The target is a phenazine biosynthesis protein from Bifidobacteriaceae, or possibly one domain of it. The site is a surface of helices, strands and loops, and the binder is a nanobody, whose three variable loops (CDR1, CDR2 and CDR3) project from a supporting framework.

Target sequence: MNASSNTSPSSPSDNKTSFTNPTGDASQAEVNRRTVERFLASGHGDALLHRHELFCTDAISGLWTTDSGAPAYAQGRDNIAKYDVWSSQHFPDWEWFNVHIWTTDDPDWLWAEADGRGTVILPGHDPVHYENHFLYSFEMRDGLIAREREFMNPVIEMKALGLDTPTIDLGDFPQA

Starting nanobody: EVQLVESGGGLVQAGGSLRLSCVASGIFNGLYMQAWYRQPPGNERDWVATIFGGKGSYADSVKGRFTVSRDNAKNTLYLQMNSLEPEDTATYYCWDLAGDIWGQGTLVTVSS

The two are predicted to dock like this:
Amino acid sequence: MNASSNTSPSSPSDNKTSFTNPTGDASQAEVNRRTVERFLASGHGDALLHRHELFCTDAISGLWTTDSGAPAYAQGRDNIAKYDVWSSQHFPDWEWFNVHIWTTDDPDWLWAEADGRGTVILPGHDPVHYENHFLYSFEMRDGLIAREREFMNPVIEMKALGLDTPTIDLGDFPQA
Amino acid sequence: EVQLVESGGGLVQAGGSLRLSCVASGIFNGLYMQAWYRQPPGNERDWVATIFGGKGSYADSVKGRFTVSRDNAKNTLYLQMNSLEPEDTATYYCWDLAGDIWGQGTLVTVSS
């Protein structure tokens, strides 16, 4: 398994953030941020088919916003690679945009906000344009992703696919 | 290894009813947005029904006749098929979006 380098050769000096790791490990925080940036730049195509290389061999990647209340996830880099092949076929032009990555006091724990868009191709349905809003948390180990958790709005996805959704009536809810 | 196993298919006369089941087995890492598809003989696989948040969504051809439901305690997805028509003859498959898992299918034959 290849870990990310702790140095960024040829990279410009980045003076846009004053964040420093409280433990003095700024290079680990920079490596981890770069890995998360690569993840969010790997929404389709060849980049997606190699995205599994950003993960630890025993990593977890999946969706935490489910109708069961339990996460749905791939366990292990090899299974993540299989899911990414599936994603490349069913979301062939997926991309994240409006990306913001938030470092924390723990250099191995990052959050990201992003919007996402693409075409969804599923059996028995016409292709449909789909956009959503995402939060991600990343737990890192040795410059690789050990756990990636996706939180999104499943109602948006259901509506894009033409599925019935429950109606929430807030008509009695107090207004400001 | 995670598997989805469909059951409950068979031969039924037009106007009859069947209930299909799909049970997840093995090491299973959760489910998200489960669906039923069907493949009529010699045709492409068509979407039938999807369940999310306890609410079913249906293809127009089955709306009012089919009901999808899930029993989370049994990790089982159901399709109740009423008022069956010969056009409902197909192999029925369950599918889970999050795991990209298909079952092996169960054959439903509706005789006129």

Residues are numbered sequentially along each chain, not by an antibody convention. All structures and binding outcomes here are computed predictions, and none is measured in an experiment.

In the starting design, CDR1 residue N29 forms a backbone hydrogen bond with target Y73, and binder Y32 hydrogen-bonds to target E157. CDR2 lies against target D67 and the stretch from P154 to T165, while CDR3 meets target W86 and L122. The framework also takes part, with Y37 and W102 against target P123 and R70 in a salt bridge with target D67. This design is the initial running best.

The first variant carries G53F in CDR2. With this mutation in place, predicted binding rises sharply. Glycine offers only a backbone hydrogen bond to target D67. The nanobody now shifts, and the phenyl ring settles among target L63, T66, M152, P154 and M158, while the neighboring binder residue F52 leaves D67 and gains E157 and L161. Covering this largely nonpolar patch is the likely source of the gain. G53F is carried forward.

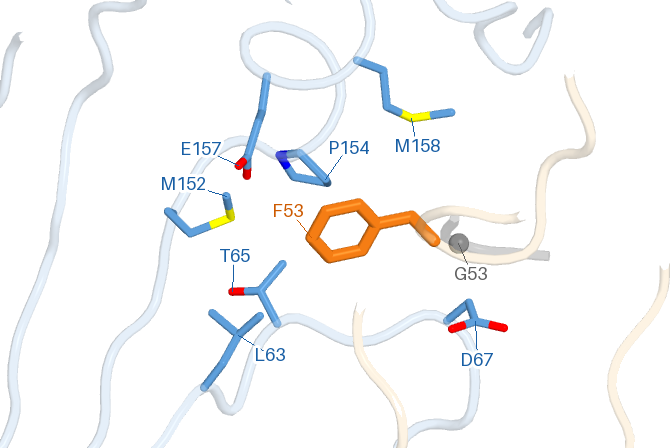
G53F near target L63, M152, P154 and M158, with the old binder laid onto the new pose, the old residue in gray, the new in orange and target residues in blue. The close-ups each come from a single predicted structure, whose polar contacts are dashed; the text counts only contacts that most of the models share.

In the variant combining F28W in CDR1 with W95F in CDR3, predicted recognition of the target is poorer than in the running best. The enlarged ring at 28 keeps target Y73 and A74 but trades A72 for Y83. The smaller ring at 95 loses target P123 and finds no lasting partner. Hydrogen bonds from binder Y32 and Y37 also disappear. Either mutation could be responsible, and neither is kept.

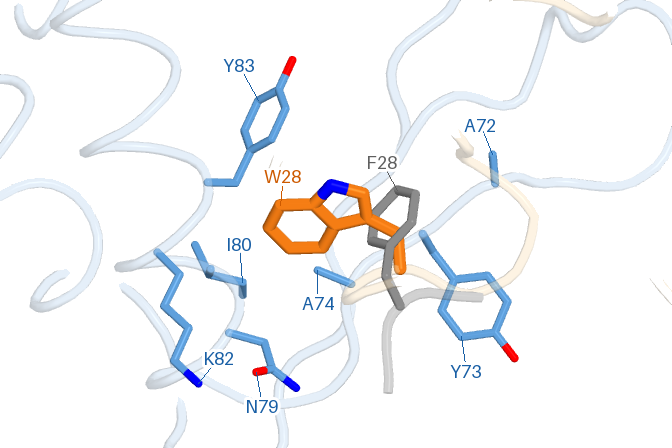
F28W beside target A72, Y73, A74 and Y83.

A98M, within CDR3, has a neutral influence on predicted binding. Alanine only grazes target Y83 and W86, whereas methionine rests against both rings. The added contact may be offset by the cost of holding a flexible side chain still. The running best retains alanine.

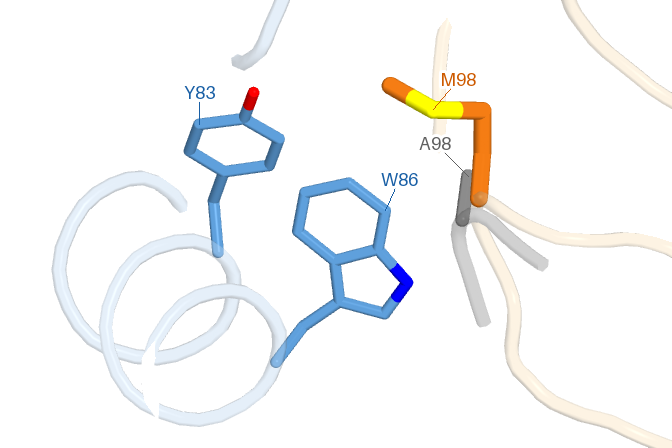
A98M beside target Y83 and W86.

F28T in CDR1, when compared with the running best, produces looser predicted binding. Phenylalanine lies along the target strand at A72, Y73 and A74, but threonine scarcely reaches Y73. Binder N29 also loses its backbone hydrogen bond to that strand, and binder I27 leaves target N79. The ring therefore seems to help position its neighbors in the loop, and F28 stays.

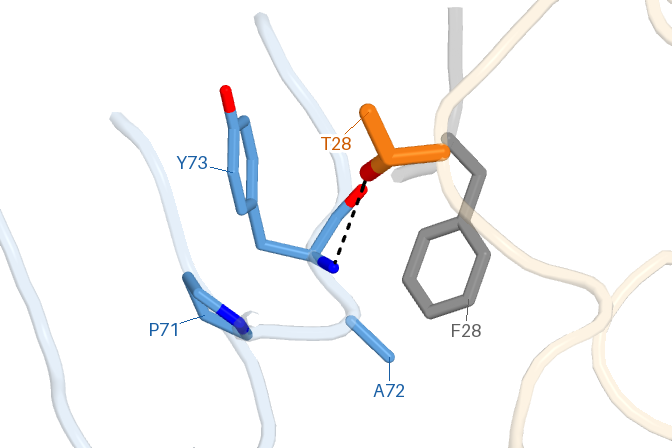
F28T near target P71, A72 and Y73, with the old binder laid onto the new pose.

With G54N and K55N in place in CDR2, predicted binding stays about level. N54 rests against target D67, replacing the backbone hydrogen bond made by glycine. N55 keeps the lysine's contact with target M158, gives up T165 and hydrogen-bonds to the backbone of D164. These exchanges may roughly cancel, and the pair is not adopted.

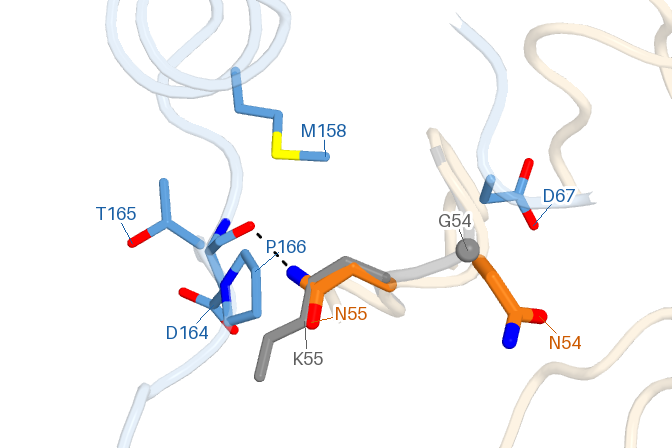
G54N and K55N near target D67, M158, D164 and T165.

In the Y32L variant, modelled recognition of the target is poorer than in the running best. Leucine at this CDR1 position still touches target L63, but it has no hydroxyl to donate a hydrogen bond to target E157. Nonpolar contact alone appears to be an incomplete substitute for tyrosine, which is retained.

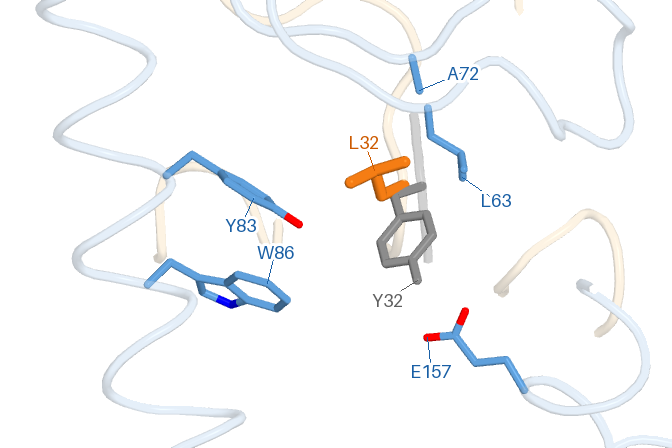
Y32L near target L63 and E157.

T50Q, within CDR2, is predicted to disfavor binding. Threonine makes only glancing contact with target L163, and the longer glutamine reaches the backbone of target P123 to form a hydrogen bond. The nanobody shifts, however, separating binder W102 from P123 and binder D100 from target H90. The new bond probably does not repay this disturbance, and T50 stays.

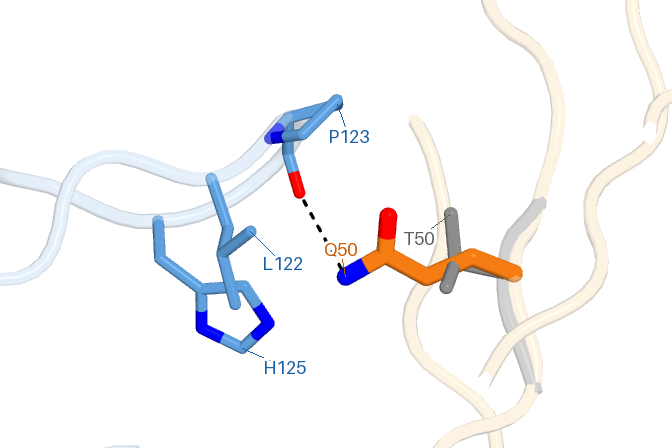
T50Q near target L122, P123 and H125, with the old binder laid onto the new pose.

S57T in CDR2, set against the running best, produces looser predicted binding. Threonine keeps contact with target L163 and adds H125, but loses the serine's hydrogen bond to the backbone of target D164. The pose changes, and framework Y37 loses its hydrogen bond to target P123. Although both side chains have a hydroxyl, the extra methyl group may prevent the same placement. Serine is retained.

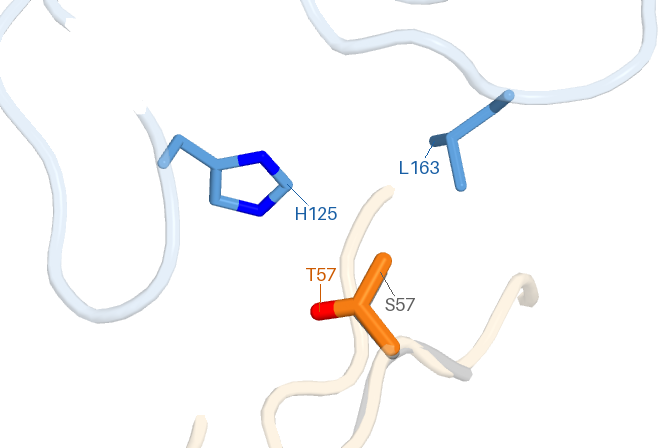
S57T near target H125 and L163, with the old binder laid onto the new pose.

With L97Y in place in CDR3, predicted binding rises. Leucine touches target W86 and hydrogen-bonds to it through the binder backbone. Tyrosine preserves both interactions, extends to target Y83 and F91, and forms a hydrogen bond with Y83. A ring with a polar tip appears well suited to this aromatic cluster. L97Y joins G53F in the running best.

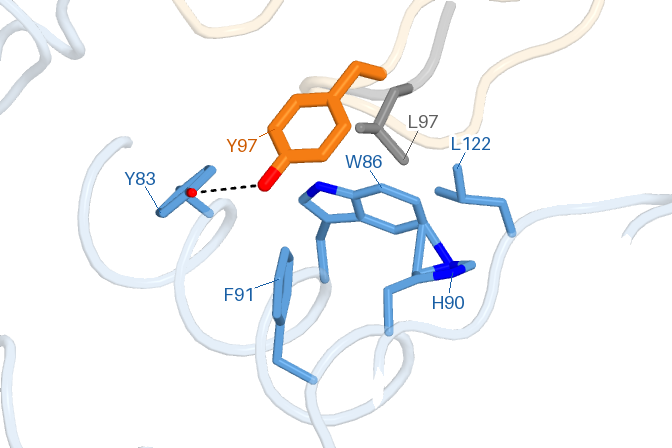
L97Y among target Y83, W86, H90, F91 and L122.

In the variant combining Y32D in CDR1 with S57R in CDR2, predicted recognition is far poorer than in the running best. The nanobody cannot be placed reliably on the target, so no new contacts can be read. The mutations replace residues that hydrogen-bond to target E157 and D164, and aspartate at 32 might be repelled by E157, but their effects cannot be separated. Both are discarded.

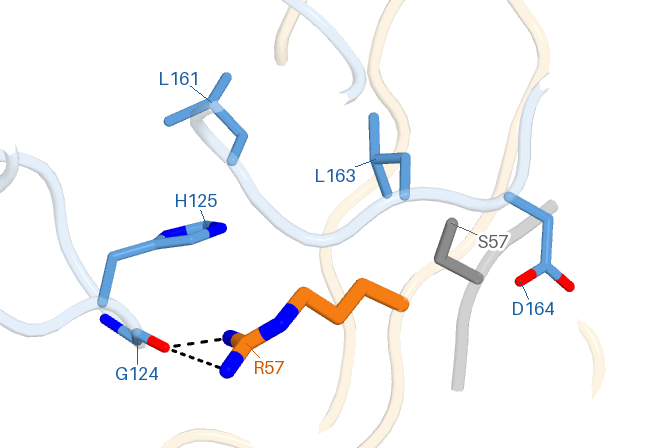
S57R with target H125, L161, L163 and D164.

K55V in CDR2 and D100N in CDR3 together are predicted to favor binding. Valine keeps the lysine's contacts with target M158, D164 and T165 and adds P166, a plausible setting for a compact nonpolar group. N100 remains against target W86 but gives up the aspartate's hydrogen bond to H90. Binder Y97 now bonds to that histidine and also reaches target L122. The gain cannot be assigned to either mutation alone, and both enter the running best.

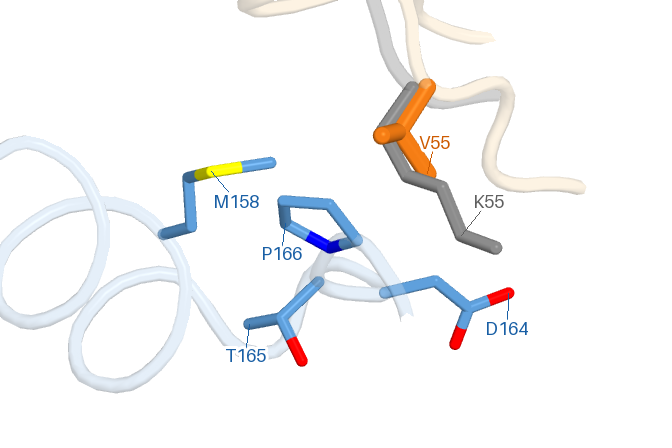
K55V beside target M158, D164, T165 and P166.

F52Q with G56S, both in CDR2, produces much looser predicted binding than the running best. F52 spreads across target E157, M158, L161 and L163. Glutamine hydrogen-bonds to E157 and keeps L163, but loses M158 and L161. Position 56 only brushes target D164, whether glycine or serine. Lost nonpolar contact at 52 is the more visible explanation, although replacing glycine could also strain the loop. The pair is dropped.

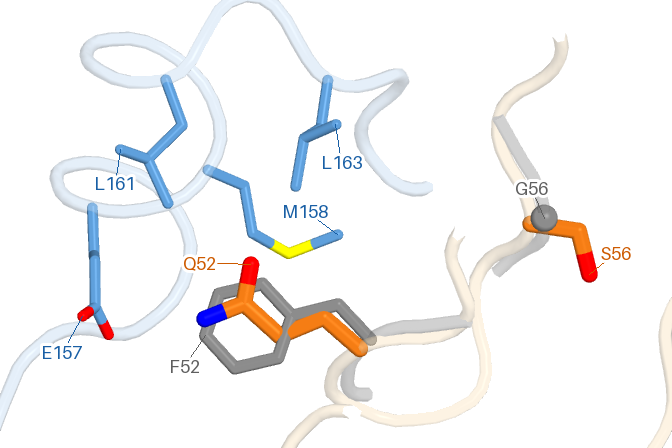
F52Q and G56S with target E157, M158, L161 and L163.

With I27A and Y32D in place in CDR1, predicted binding falls steeply. Alanine loses the isoleucine's contacts with target N79 and K82, and aspartate loses the tyrosine's contacts with target L63 and E157. Neither finds a stable replacement, and binder F28 comes away from target A72, Y73 and Y83. Much of the loop seems to disengage, and neither mutation is kept.

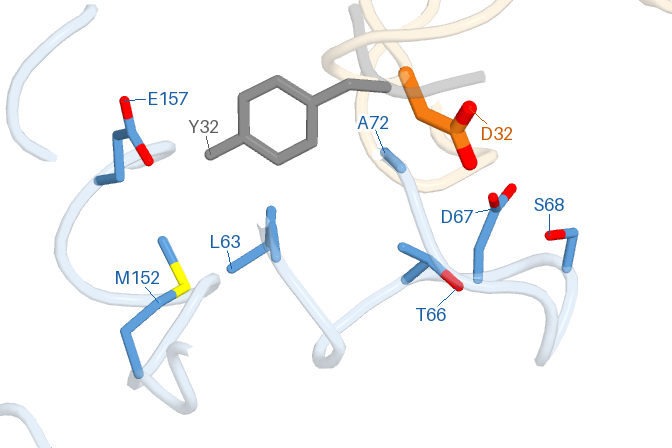
Y32D with target L63, T66, M152 and E157.

In the F53K variant, predicted recognition of the target is far poorer than in the running best. By this stage the CDR2 phenylalanine sits between target T65, T66 and D67 and the nonpolar group of M152, P154 and M158. With lysine, no dependable arrangement of the complex emerges. A charged group is presumably costly to bury where the ring lies, even with an aspartate nearby. F53 stays.

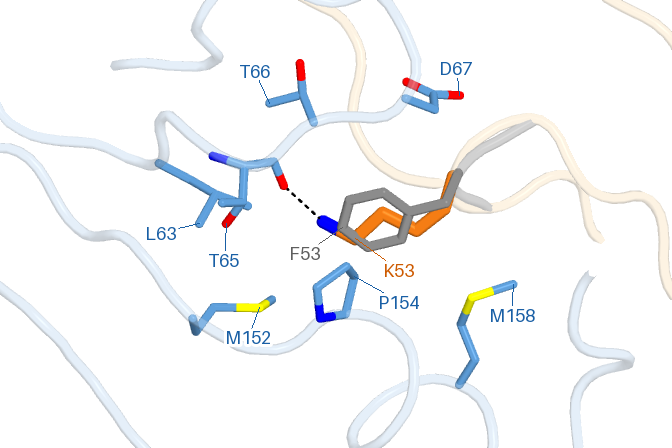
F53K with target T66, D67, M152, P154 and M158.

G30F in CDR1 and F53W in CDR2 together are predicted to disfavor binding strongly. Glycine at 30 lightly touches target P71 and A72, and phenylalanine there makes no persistent contact. Tryptophan at 53 keeps the phenylalanine's partners and adds target L63 and a hydrogen bond to E157. Yet the nanobody shifts, and its I27 and F28 lose contacts. Either larger side chain could be displacing CDR1, so the effect of tryptophan alone remains unknown. Both mutations are discarded.

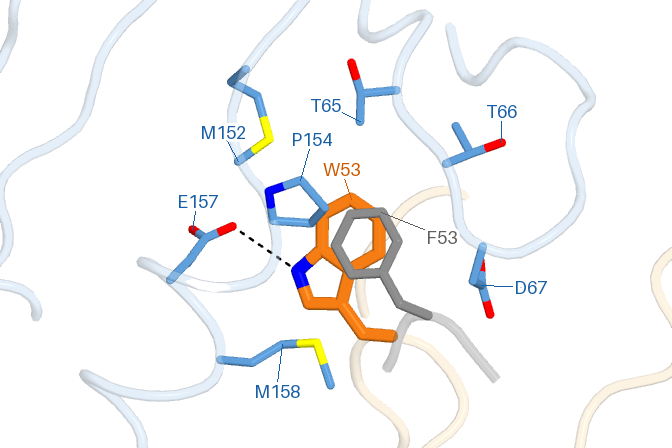
F53W among target T66, D67, M152, P154, E157 and M158.

V55T in CDR2, when compared with the running best, produces looser predicted binding. Threonine has nearly the shape of valine, with a hydroxyl in place of a methyl group. It keeps target D164 and T165 but loses M158 and P166, and binder Y97 loses its hydrogen bond to target Y83. For a small branched residue here, nonpolar character seems to matter. Valine is retained.

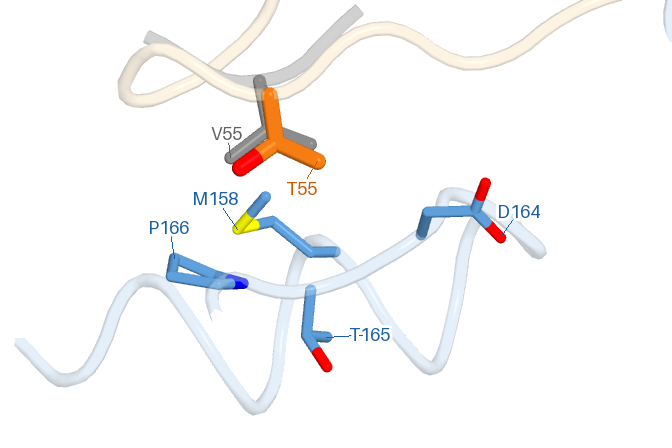
V55T beside target M158, D164, T165 and P166.

With G54R in place in CDR2, predicted binding falls. Arginine preserves the backbone hydrogen bond to target D67, lies against that residue and forms a salt bridge with it. These contacts look favorable and do not explain the decline. The running best keeps glycine.

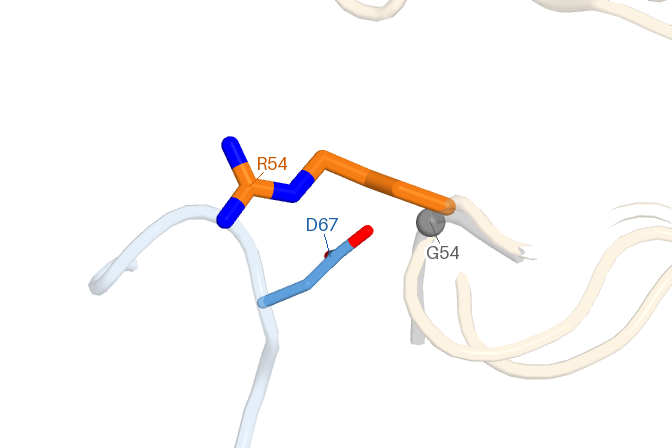
G54R beside target D67.

In the S57D variant, predicted recognition is far poorer than in the running best. Aspartate at this CDR2 position stays against target L163 and hydrogen-bonds to H125, but the bond to the backbone of target D164 is lost. In CDR1, I27 and F28 also change partners. As with threonine, contact with H125 comes in place of the D164 bond, which suggests that the serine helps set the position of the nanobody. The mutation is not kept.

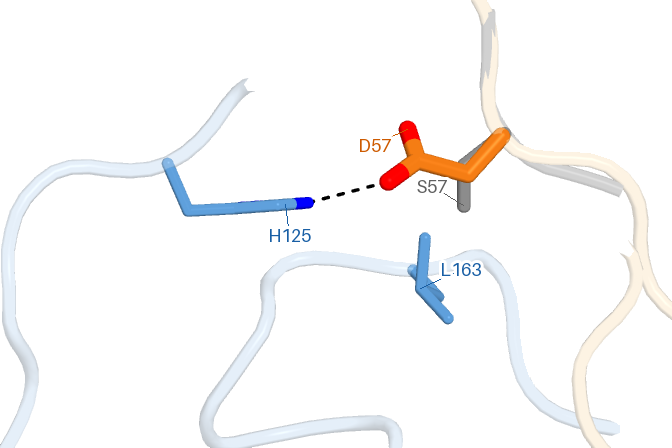
S57D near target H125 and L163, with the old binder laid onto the new pose.

The best design overall carries G53F, K55V, L97Y and D100N. It is predicted to bind far better than the starting nanobody, and its interface is modelled with confidence.

Final nanobody: EVQLVESGGGLVQAGGSLRLSCVASGIFNGLYMQAWYRQPPGNERDWVATIFFGVGSYADSVKGRFTVSRDNAKNTLYLQMNSLEPEDTATYYCWDYAGNIWGQGTLVTVSS

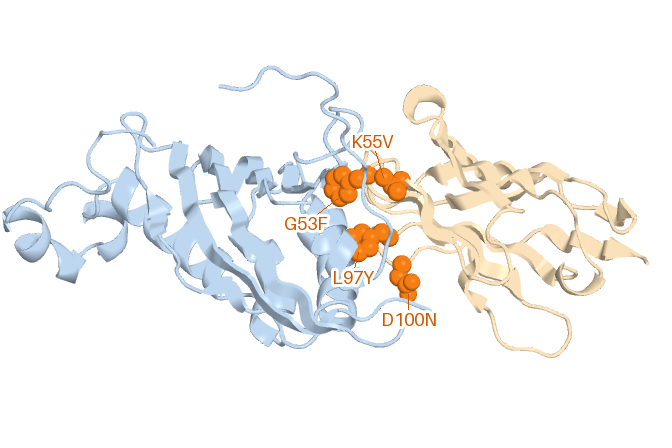
The whole final complex, with the target in pale blue, the binder in pale orange and the side chains introduced by G53F, K55V, L97Y and D100N as orange spheres.

The predictions favor a binder whose CDR2 covers the nonpolar surface around target M152, P154, M158 and L161. Phenylalanine at binder position 53 gives the clearest gain, with F52 covering the adjoining surface. Valine is preferred to threonine at 55, and serine, bonded to the backbone of target D164, is the best residue tried at 57. In CDR3, tyrosine at 97 suits target Y83, W86 and H90, while asparagine at 100 is supported only in combination with V55. In CDR1, the predictions favor phenylalanine at 28 along the target strand and tyrosine at 32 within reach of target E157.

They disfavor lysine at 53, smaller side chains at 28 and 32, glutamine at 50 and arginine at 54. More generally, a new hydrogen bond or salt bridge is not enough to improve predicted binding at this site. The favored designs add nonpolar or aromatic contact while keeping CDR1 seated and preserving the hydrogen bonds of binder N29, Y32, Y37 and S57.